A nanobody against a Legionella DUF1579 protein, followed swap by swap

The target was a DUF1579 domain-containing protein from Legionella, and the binder was a nanobody, a single antibody domain of 124 residues. Residues are numbered sequentially along each chain as shown, not by an antibody scheme.

Target sequence: MYKKTLTALFITSSLINPVFATKLFQKIITGQSTNKLIHLSNNKLATKQKNNFKSFTDFSGNWEGQCIENGETYDDTITIKNDKLSFTVDGEVFEFGALKTDANSNEKLTSFKHMSFEWDEDYSRILMSFSIAAYIHMQEFNEKFTVYGYGDGEIFLKNNRLIIRVKQQSSMDENYESECTYNKI

Starting nanobody: QVQLVESGGGLVQAGGSLRLSCAASRRTGRIELMAWFRQAPGKEREFVAKILLKSGSTTYGDSVKGRFTISRDNAEYLVYLQMDSLKPEDTAVYYCAAVTIKIRFGVADAETYWGQGTQVTVSS

A model of the two together, with the target as the first chain:
């Protein structure tokens, strides 16, 4: 049986020509899974009717900017559509208040991750939570690694720029922070 | 990005010794292991030695066991390959490799970085 090994979460490094244009949310949400996604919806959608008239921040647009991760800067673009109930990032749809689970497994990598998105109280920021557990087999070194992590983030506007902040802890003993700042194009 | 710089290669007589060094001069994540591979002309790349930086555990390829020793300096990202009792069949380009693992935004990312290689030539 042929195994999916290559492109989904395949992580390669070569001395020769690495070029990195890494989209923030693609790193969070992208994975090919051999299993069905587990989607746990809750009743938040049903109860939001009483707040129909409360305004919310519209992040919709095509955005271009830079991310800073551990002192390194890279360029990024992101496309967002949202209303009060849902949030679409680069074509992937999330419902506020729903837990999205993604699992991926091949000979090199087995991972399991959870993501959720919520409005803050004022509907001005999107709050993100995530966790991951991963088992990585580096065959060329005959080594296996188990890693796990969790973090949170926020998405908001400041001075008409889109800001995405993420904080993460992991079993690799690194606190990780990143901030992306985008202008609408 | 991790940049790896090898040094210490050269020409040596059979039975002699050389010490290779590999320094990681820039790091964007924790390096979990460093290793040496070698490649002779027309052959596939061959595992020589590795060291796990957290535990210090070492492993060697069968063809070099007992003759080669991998070690590290107190600086975690500098490793050495001491090569003793060299044979002409040890002639190759020797490559340093490093593996990083990080988790970013719910994505596990394992990357292998390679140095440019250093030539070792063992004459009879």
């Amino acid at each position: 049986m042929y195994k999916k090994t290559l492109t989904a979460l395949f992580i390669t490094s070569s001395l020769i020509n690495p070029v990195f244009a890494t989209k923030l949310f693609q790193k969070i949400i992208t994975g090919q899974s051999t299993n069905k996604l587990i989607h746990l919806s809750n009743n938040k959608l049903a109860t939001k009717q009483k707040n129909n008239f409360k305004s919310f921040t519209d992040f919709s647009g095509n955005w271009e900017g830079q991310c800073i991760e551990n002192g390194e800067t890279y360029d990024d673009t992101i496309t967002i559509k949202n209303d009060k109930l849902s949030f679409t990032v680069d074509g992937e749809v999330f419902e506020f208040g729903a837990l999205k689970t993604d699992a991926n497994s091949n000979e090199k990598l087995t991972s399991f991750k959870h993501m959720s998105f919520e409005w803050d109280e004022d509907y001005s920021r999107i709050l993100m939570s995530f966790s991951i557990a991963a088992y990585i087999h580096m065959q060329e070194f005959n080594e296996k690694f188990t890693v796990y992590g969790y973090g949170d983030g926020e998405i908001f506007l400041k001075n008409n720029r889109l800001i995405i902040r993420v904080k993460q802890q992991s079993s690799m003993d690194e606190n990780y922070e990143s901030e992306c700042t985008y202008n609408k194009i | 990005q991790v940049q790896l710089v090898e040094s210490g290669g050269g020409l040596v007589q059979a039975g002699g010794s050389l010490r290779l060094s590999c320094a990681a001069s820039r790091r964007t994540g924790r390096i979990e292991l460093m290793a040496w591979f070698r490649q002779a002309p027309g052959k596939e790349r061959e595992f020589v030695a590795k060291i796990l930086l957290k535990s210090g555990s070492t492993t060697y390829g069968d063809s070099v066991k007992g003759r080669f020793t991998i070690s590290r300096d107190n600086a975690e990202y500098l490793v050495y390959l001491q090569m003793d009792s060299l044979k002409p069949e040890d002639t190759a380009v020797y490559y340093c490799a490093a593996v990083t693992i990080k988790i970013r935004f719910g994505v596990a990312d394992a990357e292998t970085y390679w140095g440019q290689g250093t030539q070792v030539t063992v004459s009879s």

No binding was measured: the structures are computed models, and the effect of each sequence change was inferred from how favorably a structure prediction model judged the interface.

In the starting model, the nanobody lay across a face of the target made mostly of strands. On one side, CDR1 and CDR2 met the target loop around Phe141, Asn142 and Glu143. The binder's Lys50 formed a salt bridge with Glu143 and hydrogen-bonded to the backbone of Phe141 and Asn142, while its Leu33, Ala35 and Phe37 packed against Phe141. Arg30 hydrogen-bonded to the backbone of Met172. On the other side, CDR3 ran over the strands, with Ile101 and Ile103 against nonpolar target residues such as Ile132, Ile136 and Val147, and Phe105 in a mixed patch that included Leu24 and Tyr176.

The first variant, p.Glu32Leu/p.Leu33Tyr/p.Ala110Phe, was expected to be a weaker binder than the start. Originally Glu32 touched Phe145 and Met172, Leu33 lay against Phe141, Glu143 and Phe145, and the small Ala110 sat on Ile136. The model of the variant was too uncertain for its new contacts to be read. The added bulk at 33 and 110 may have been hard to fit, but the three swaps were not separated. None was kept.

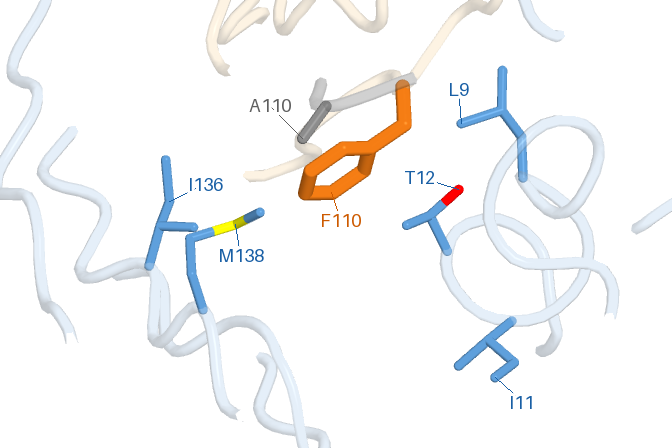
Close-up of p.Ala110Phe, with the old side chain in gray, the new one in orange and target residues including Leu9, Ile136 and Met138 in blue. In every panel, a dashed line is a polar contact in that particular model; the discussion ignores those that don't recur across predictions.

Next came p.Val99Gln alone, and its predicted affinity was lower. Val99, in CDR3, touched the target's Met138 and Phe141, and Gln99 reached the same two residues. The binder shifted, however, and Ile103 lost Tyr148 while Phe105 lost Leu24 and Lys27. A likely reason is that a polar amide suits these nonpolar neighbors less well than valine does. Val99 stayed.

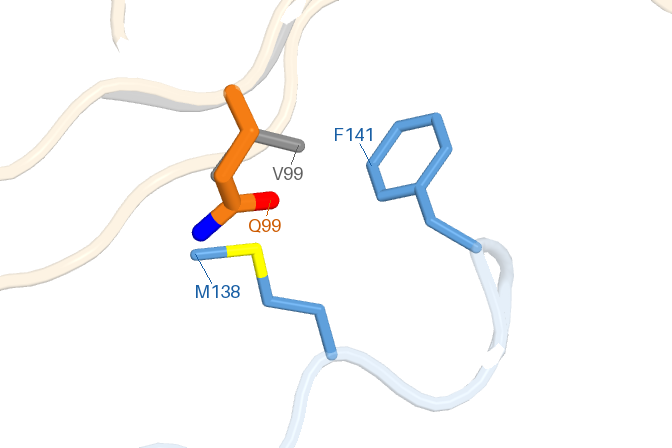
Close-up of p.Val99Gln near target residues Met138 and Phe141, with the old binder laid onto the new pose.

The pair p.Lys54Glu/p.Gly106Lys was expected to be a stronger binder, and both swaps were carried forward. Residue 54, in CDR2, had no steady contact with the target before or after. In CDR3, Gly106 had made only glancing contacts, whereas Lys106 lay against Leu9 and Met115. The pose moved too: Phe105 left Leu24 and Lys27 and gained Phe130, and Arg104 lost Tyr176. The new contacts of Lys106 may have helped, but nothing here separates the two swaps.

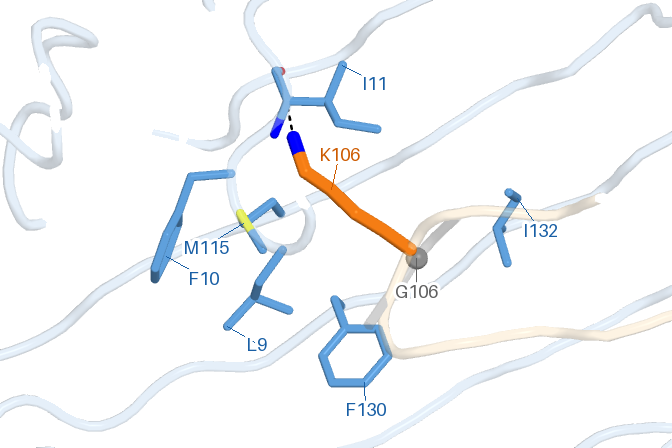
Close-up of p.Gly106Lys, with target residues including Leu9, Met115 and Phe130.

On that background, p.Arg30Ile/p.Lys50Glu/p.Ile103Leu had a higher predicted affinity, so all three swaps joined the best design so far. Ile30 kept the contact with Met172 and added Glu174. Lys50 gave up its salt bridge with Glu143; Glu50 instead used its side chain to hydrogen-bond to the backbone of Asn142 and Glu143, though its charge now sat near the like charge of Glu143. Leu103 still packed on Ile132, Val147 and Tyr148, and its backbone still bonded to Gln168. As the pose shifted, Ser57 gained a hydrogen bond to Glu143 and Leu52 a contact with Phe145. Perhaps these new bonds outweighed the lost salt bridge, but the credit cannot be divided among the three.

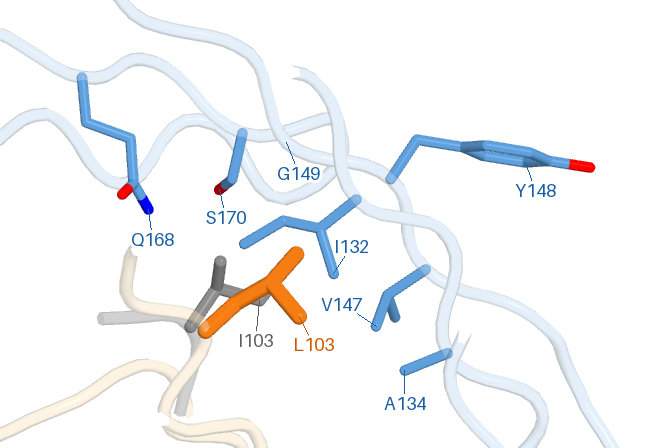
Close-up of p.Ile103Leu, with target residues including Ile132, Val147, Tyr148 and Gln168.

With p.Gly29Glu, predicted affinity was essentially unchanged, and the swap was not kept. Gly29, in CDR1, had only grazed the target's Glu174, and Glu29 made no steady contact at all. A side chain that touches nothing would be expected to matter little.

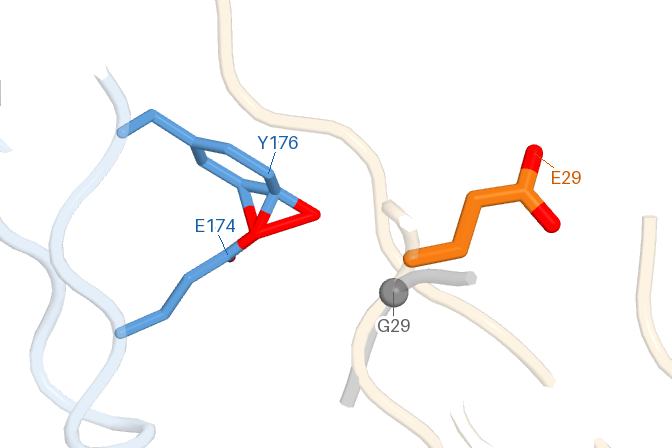
Close-up of p.Gly29Glu near target residues Glu174 and Tyr176.

The variant p.Leu33Arg/p.Ser57Asp/p.Phe105Gln was expected to be a much weaker binder. Arg33 kept Phe141 and hydrogen-bonded to the backbone of Asn142, but lost Phe145. Asp57 lost the hydrogen bond that Ser57 had made to Glu143. Phe105 had packed on Met115, Met128 and Phe130; Gln105 lost all three and kept only its backbone bond to Lys113. Placing a polar side chain in that nonpolar patch is a plausible cause, though the other two swaps may have contributed. The best design so far was unchanged.

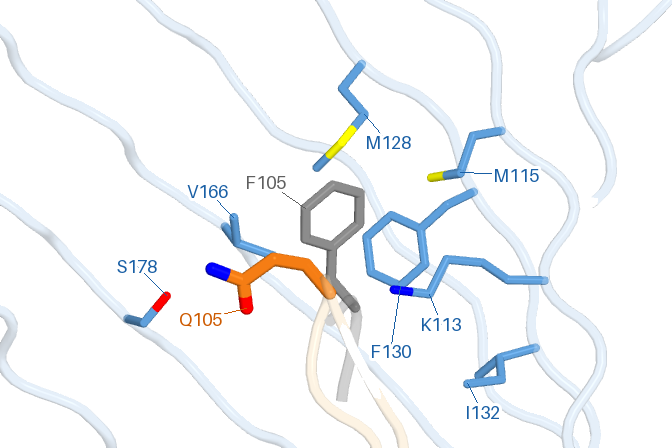
Close-up of p.Phe105Gln, with target residues including Lys113, Met115, Met128 and Phe130.

Two aromatic residues went into CDR3 together in p.Ala110Trp/p.Thr112Tyr, and this variant too had a much lower predicted affinity. At the swapped positions contacts actually increased: Trp110 packed on Lys108, Ile136 and Met138, and Tyr112 added packing and a hydrogen bond to Glu140 while keeping Phe141. Elsewhere, Glu32 lost Phe145, and Ser57 and Thr59 lost their hydrogen bonds to Glu143. The extra bulk may have cost more in the CDR1 and CDR2 contacts than it gained locally. Ala110 and Thr112 were retained.

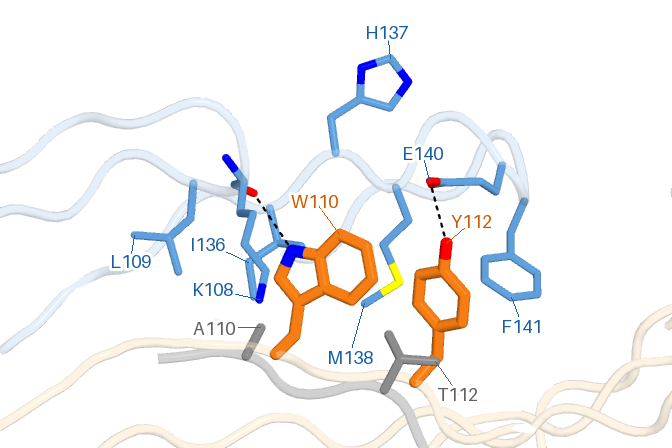
Close-up of p.Ala110Trp and p.Thr112Tyr, with target residues including Lys108, Ile136, Met138, Glu140 and Phe141.

The p.Ser57Phe/p.Arg104Leu variant was expected to be a weaker binder. Phe57 packed on Glu143 but could not replace the hydrogen bond from Ser57. Arg104, in CDR3, had formed salt bridges with Glu69 and Glu174 as well as packing on Tyr176; Leu104 kept only Tyr176. Losing a positive charge between two acidic residues probably hurt, but the pair was not taken apart. Neither swap was carried forward.

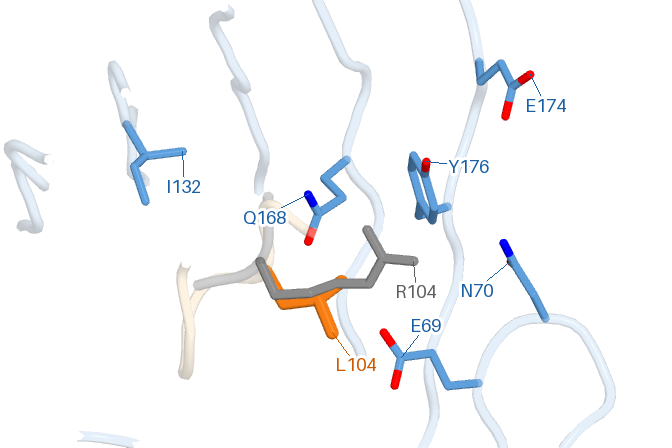
Close-up of p.Arg104Leu, with target residues including Glu69, Glu174 and Tyr176.

For p.Thr112Ser, predicted affinity came out about level with the best design so far, which stayed as it was. Threonine and serine are both small and carry a hydroxyl, and each packed on Phe141. That similarity probably explains the small effect.

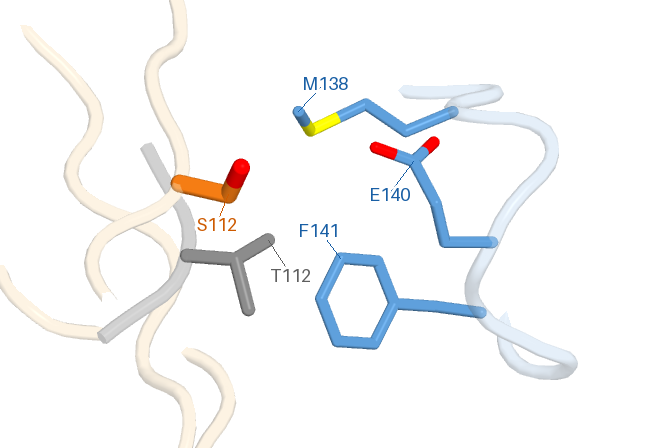
Close-up of p.Thr112Ser, with target residues Met138, Glu140 and Phe141.

The same serine then appeared in p.Ile101Pro/p.Leu103Ser/p.Thr112Ser, which was expected to be far weaker. Ile101 had packed on Ile136 and Phe145, and Leu103 on Ile132, Val147 and Tyr148. No reliable model of the variant emerged, so its contacts cannot be described. Since p.Thr112Ser alone had made little difference, the loss more likely came from positions 101 and 103, where two nonpolar side chains were removed; which mattered more is unknown. All three swaps were dropped.

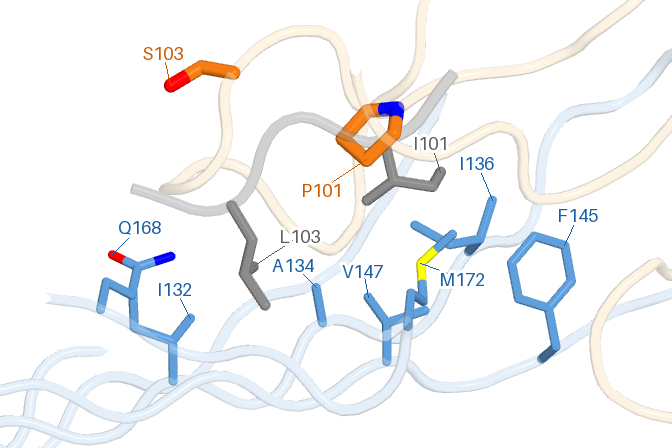
Close-up of p.Ile101Pro and p.Leu103Ser, with the variant laid onto the earlier design's pose and target residues including Ile132, Ile136, Phe145 and Val147.

In p.Glu50Ile/p.Asp109Trp, predicted affinity again fell a long way. Glu50 had been hydrogen-bonded to the backbone of Asn142 and Glu143, which isoleucine's side chain cannot do. Asp109 had only brushed Lys108 and Leu109. The variant's placement was too uncertain to show what replaced these contacts, and the two swaps were not tested apart. Both original residues remained.

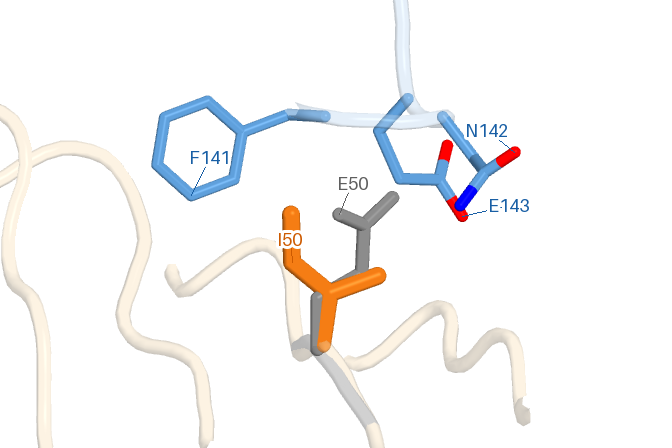
Close-up of p.Glu50Ile near target residues Phe141, Asn142 and Glu143, with the variant laid onto the earlier design's pose.

The variant p.Leu52Trp/p.Phe105Tyr/p.Asp109Met was also expected to be a much weaker binder. Trp52 packed on Glu143 and Phe145, just as Leu52 had, and Met109 merely grazed Ile136. Tyr105 kept Met115 and Phe130 but lost Met128, and its backbone bond moved from Lys113 to Gln168. Glu50, itself unaltered, lost its contacts with Phe141 and Asn142. The larger Trp52 may have disturbed its surroundings, but the contacts do not settle which swap was responsible. None was adopted.

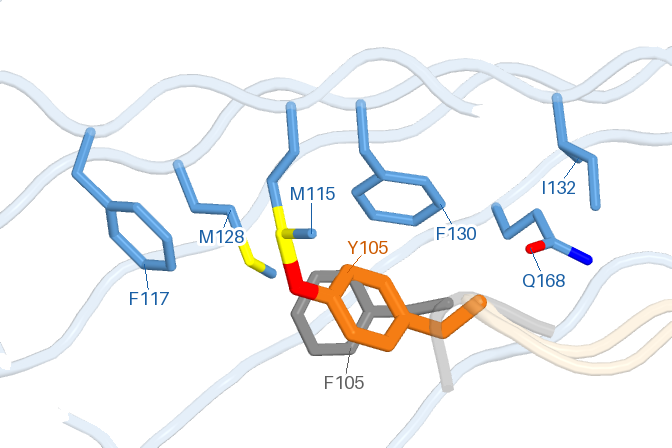
Close-up of p.Phe105Tyr, with target residues including Met115, Met128, Phe130 and Gln168.

Position 35 was tested on its own with p.Ala35His, and the outcome was a lower predicted affinity. Both Ala35 and His35 packed on Phe141, but Glu50 lost its contact with that same phenylalanine. Histidine is larger and more polar than alanine, and probably crowded the spot. Ala35 stayed.

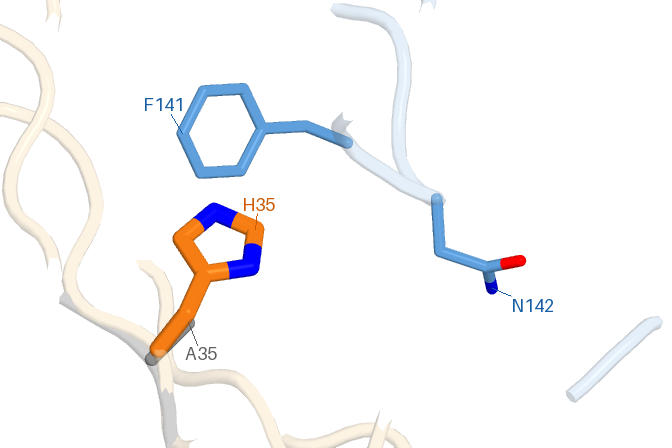
Close-up of p.Ala35His near target residues Phe141 and Asn142, with the old binder laid onto the new pose.

The single swap p.Leu33Asp was expected to be a stronger binder and was carried forward. Asp33 touched Phe141 and Phe145, as Leu33 had. Nearby, Ile30 gained Val147, Glu32 lost Met172, and Glu50 no longer sat so close to the like charge of Glu143. These changes are modest, and they do not clearly explain why an acidic residue did better beside two phenylalanines.

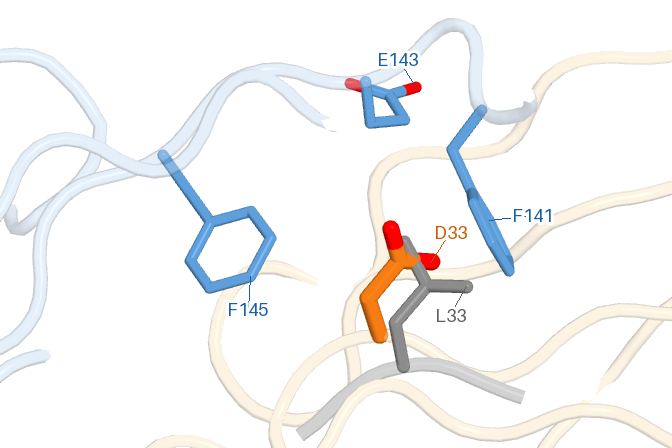
Close-up of p.Leu33Asp near target residues Phe141, Glu143 and Phe145.

With Asp33 in place, p.Glu50Lys/p.Lys106Gly/p.Ala108Val had a far lower predicted affinity. Lys50 recovered a salt bridge with Glu143 and a hydrogen bond to the backbone of Phe141, but the bonds to the backbone of Asn142 and Glu143 were gone. Gly106 lost the salt bridge that Lys106 had come to make with Asp76. Val108 packed on Leu109, Ala134 and Ile136, yet the pose shifted, bringing Asp33 near the like charge of Glu143 and costing Ile30 its contacts with Val147 and Ser170. The lost Lys106 salt bridge may be part of the reason, but the three swaps cannot be ranked. None was kept.

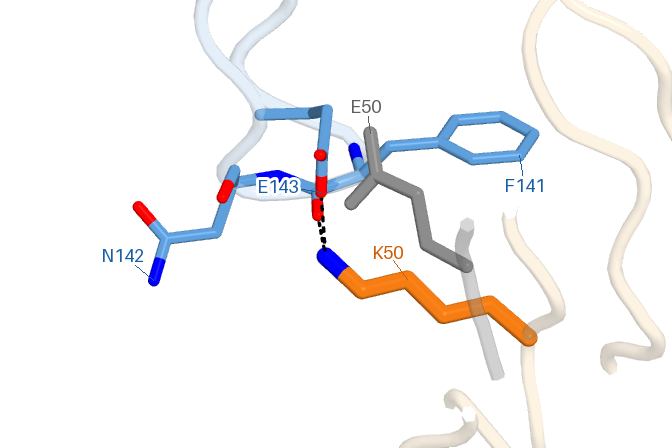
Close-up of p.Glu50Lys near target residues Phe141, Asn142 and Glu143.

The best design overall was therefore the one completed by p.Leu33Asp. It differs from the start by p.Arg30Ile, p.Leu33Asp, p.Lys50Glu, p.Lys54Glu, p.Ile103Leu and p.Gly106Lys, and its predicted affinity is far higher.

Final nanobody: QVQLVESGGGLVQAGGSLRLSCAASRRTGIIEDMAWFRQAPGKEREFVAEILLESGSTTYGDSVKGRFTISRDNAEYLVYLQMDSLKPEDTAVYYCAAVTIKLRFKVADAETYWGQGTQVTVSS

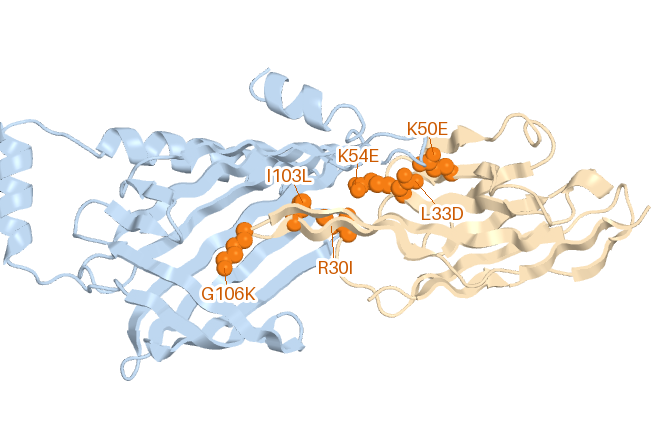
The whole final complex, with the target in pale blue, the binder in pale orange and the side chains that differ from the start as orange spheres.

What the predictions favor on this target is a nonpolar CDR3 center with charged residues placed around it. Binder positions 101 and 103 appear to need nonpolar side chains against Ile132, Ile136 and Val147, and position 105 a phenylalanine against Met115, Met128 and Phe130, although losses there always came in combinations. Around Phe141, the single swaps favor a small alanine at 35 and a nonpolar valine at 99, while 112 accepts threonine or serine. Position 33 favored aspartate in a clean test. At 50, glutamate was part of one gain, and its replacements, isoleucine and lysine, appeared only in losing combinations. Serine at 57, facing Glu143, and arginine at 104, facing Glu69 and Glu174, look worth keeping, as does lysine at 106 near Asp76, with the same caution. The predictions advise against large aromatics at 110 and against polar side chains in the nonpolar CDR3 contacts, and they suggest little return from position 29, where an added side chain found nothing to hold.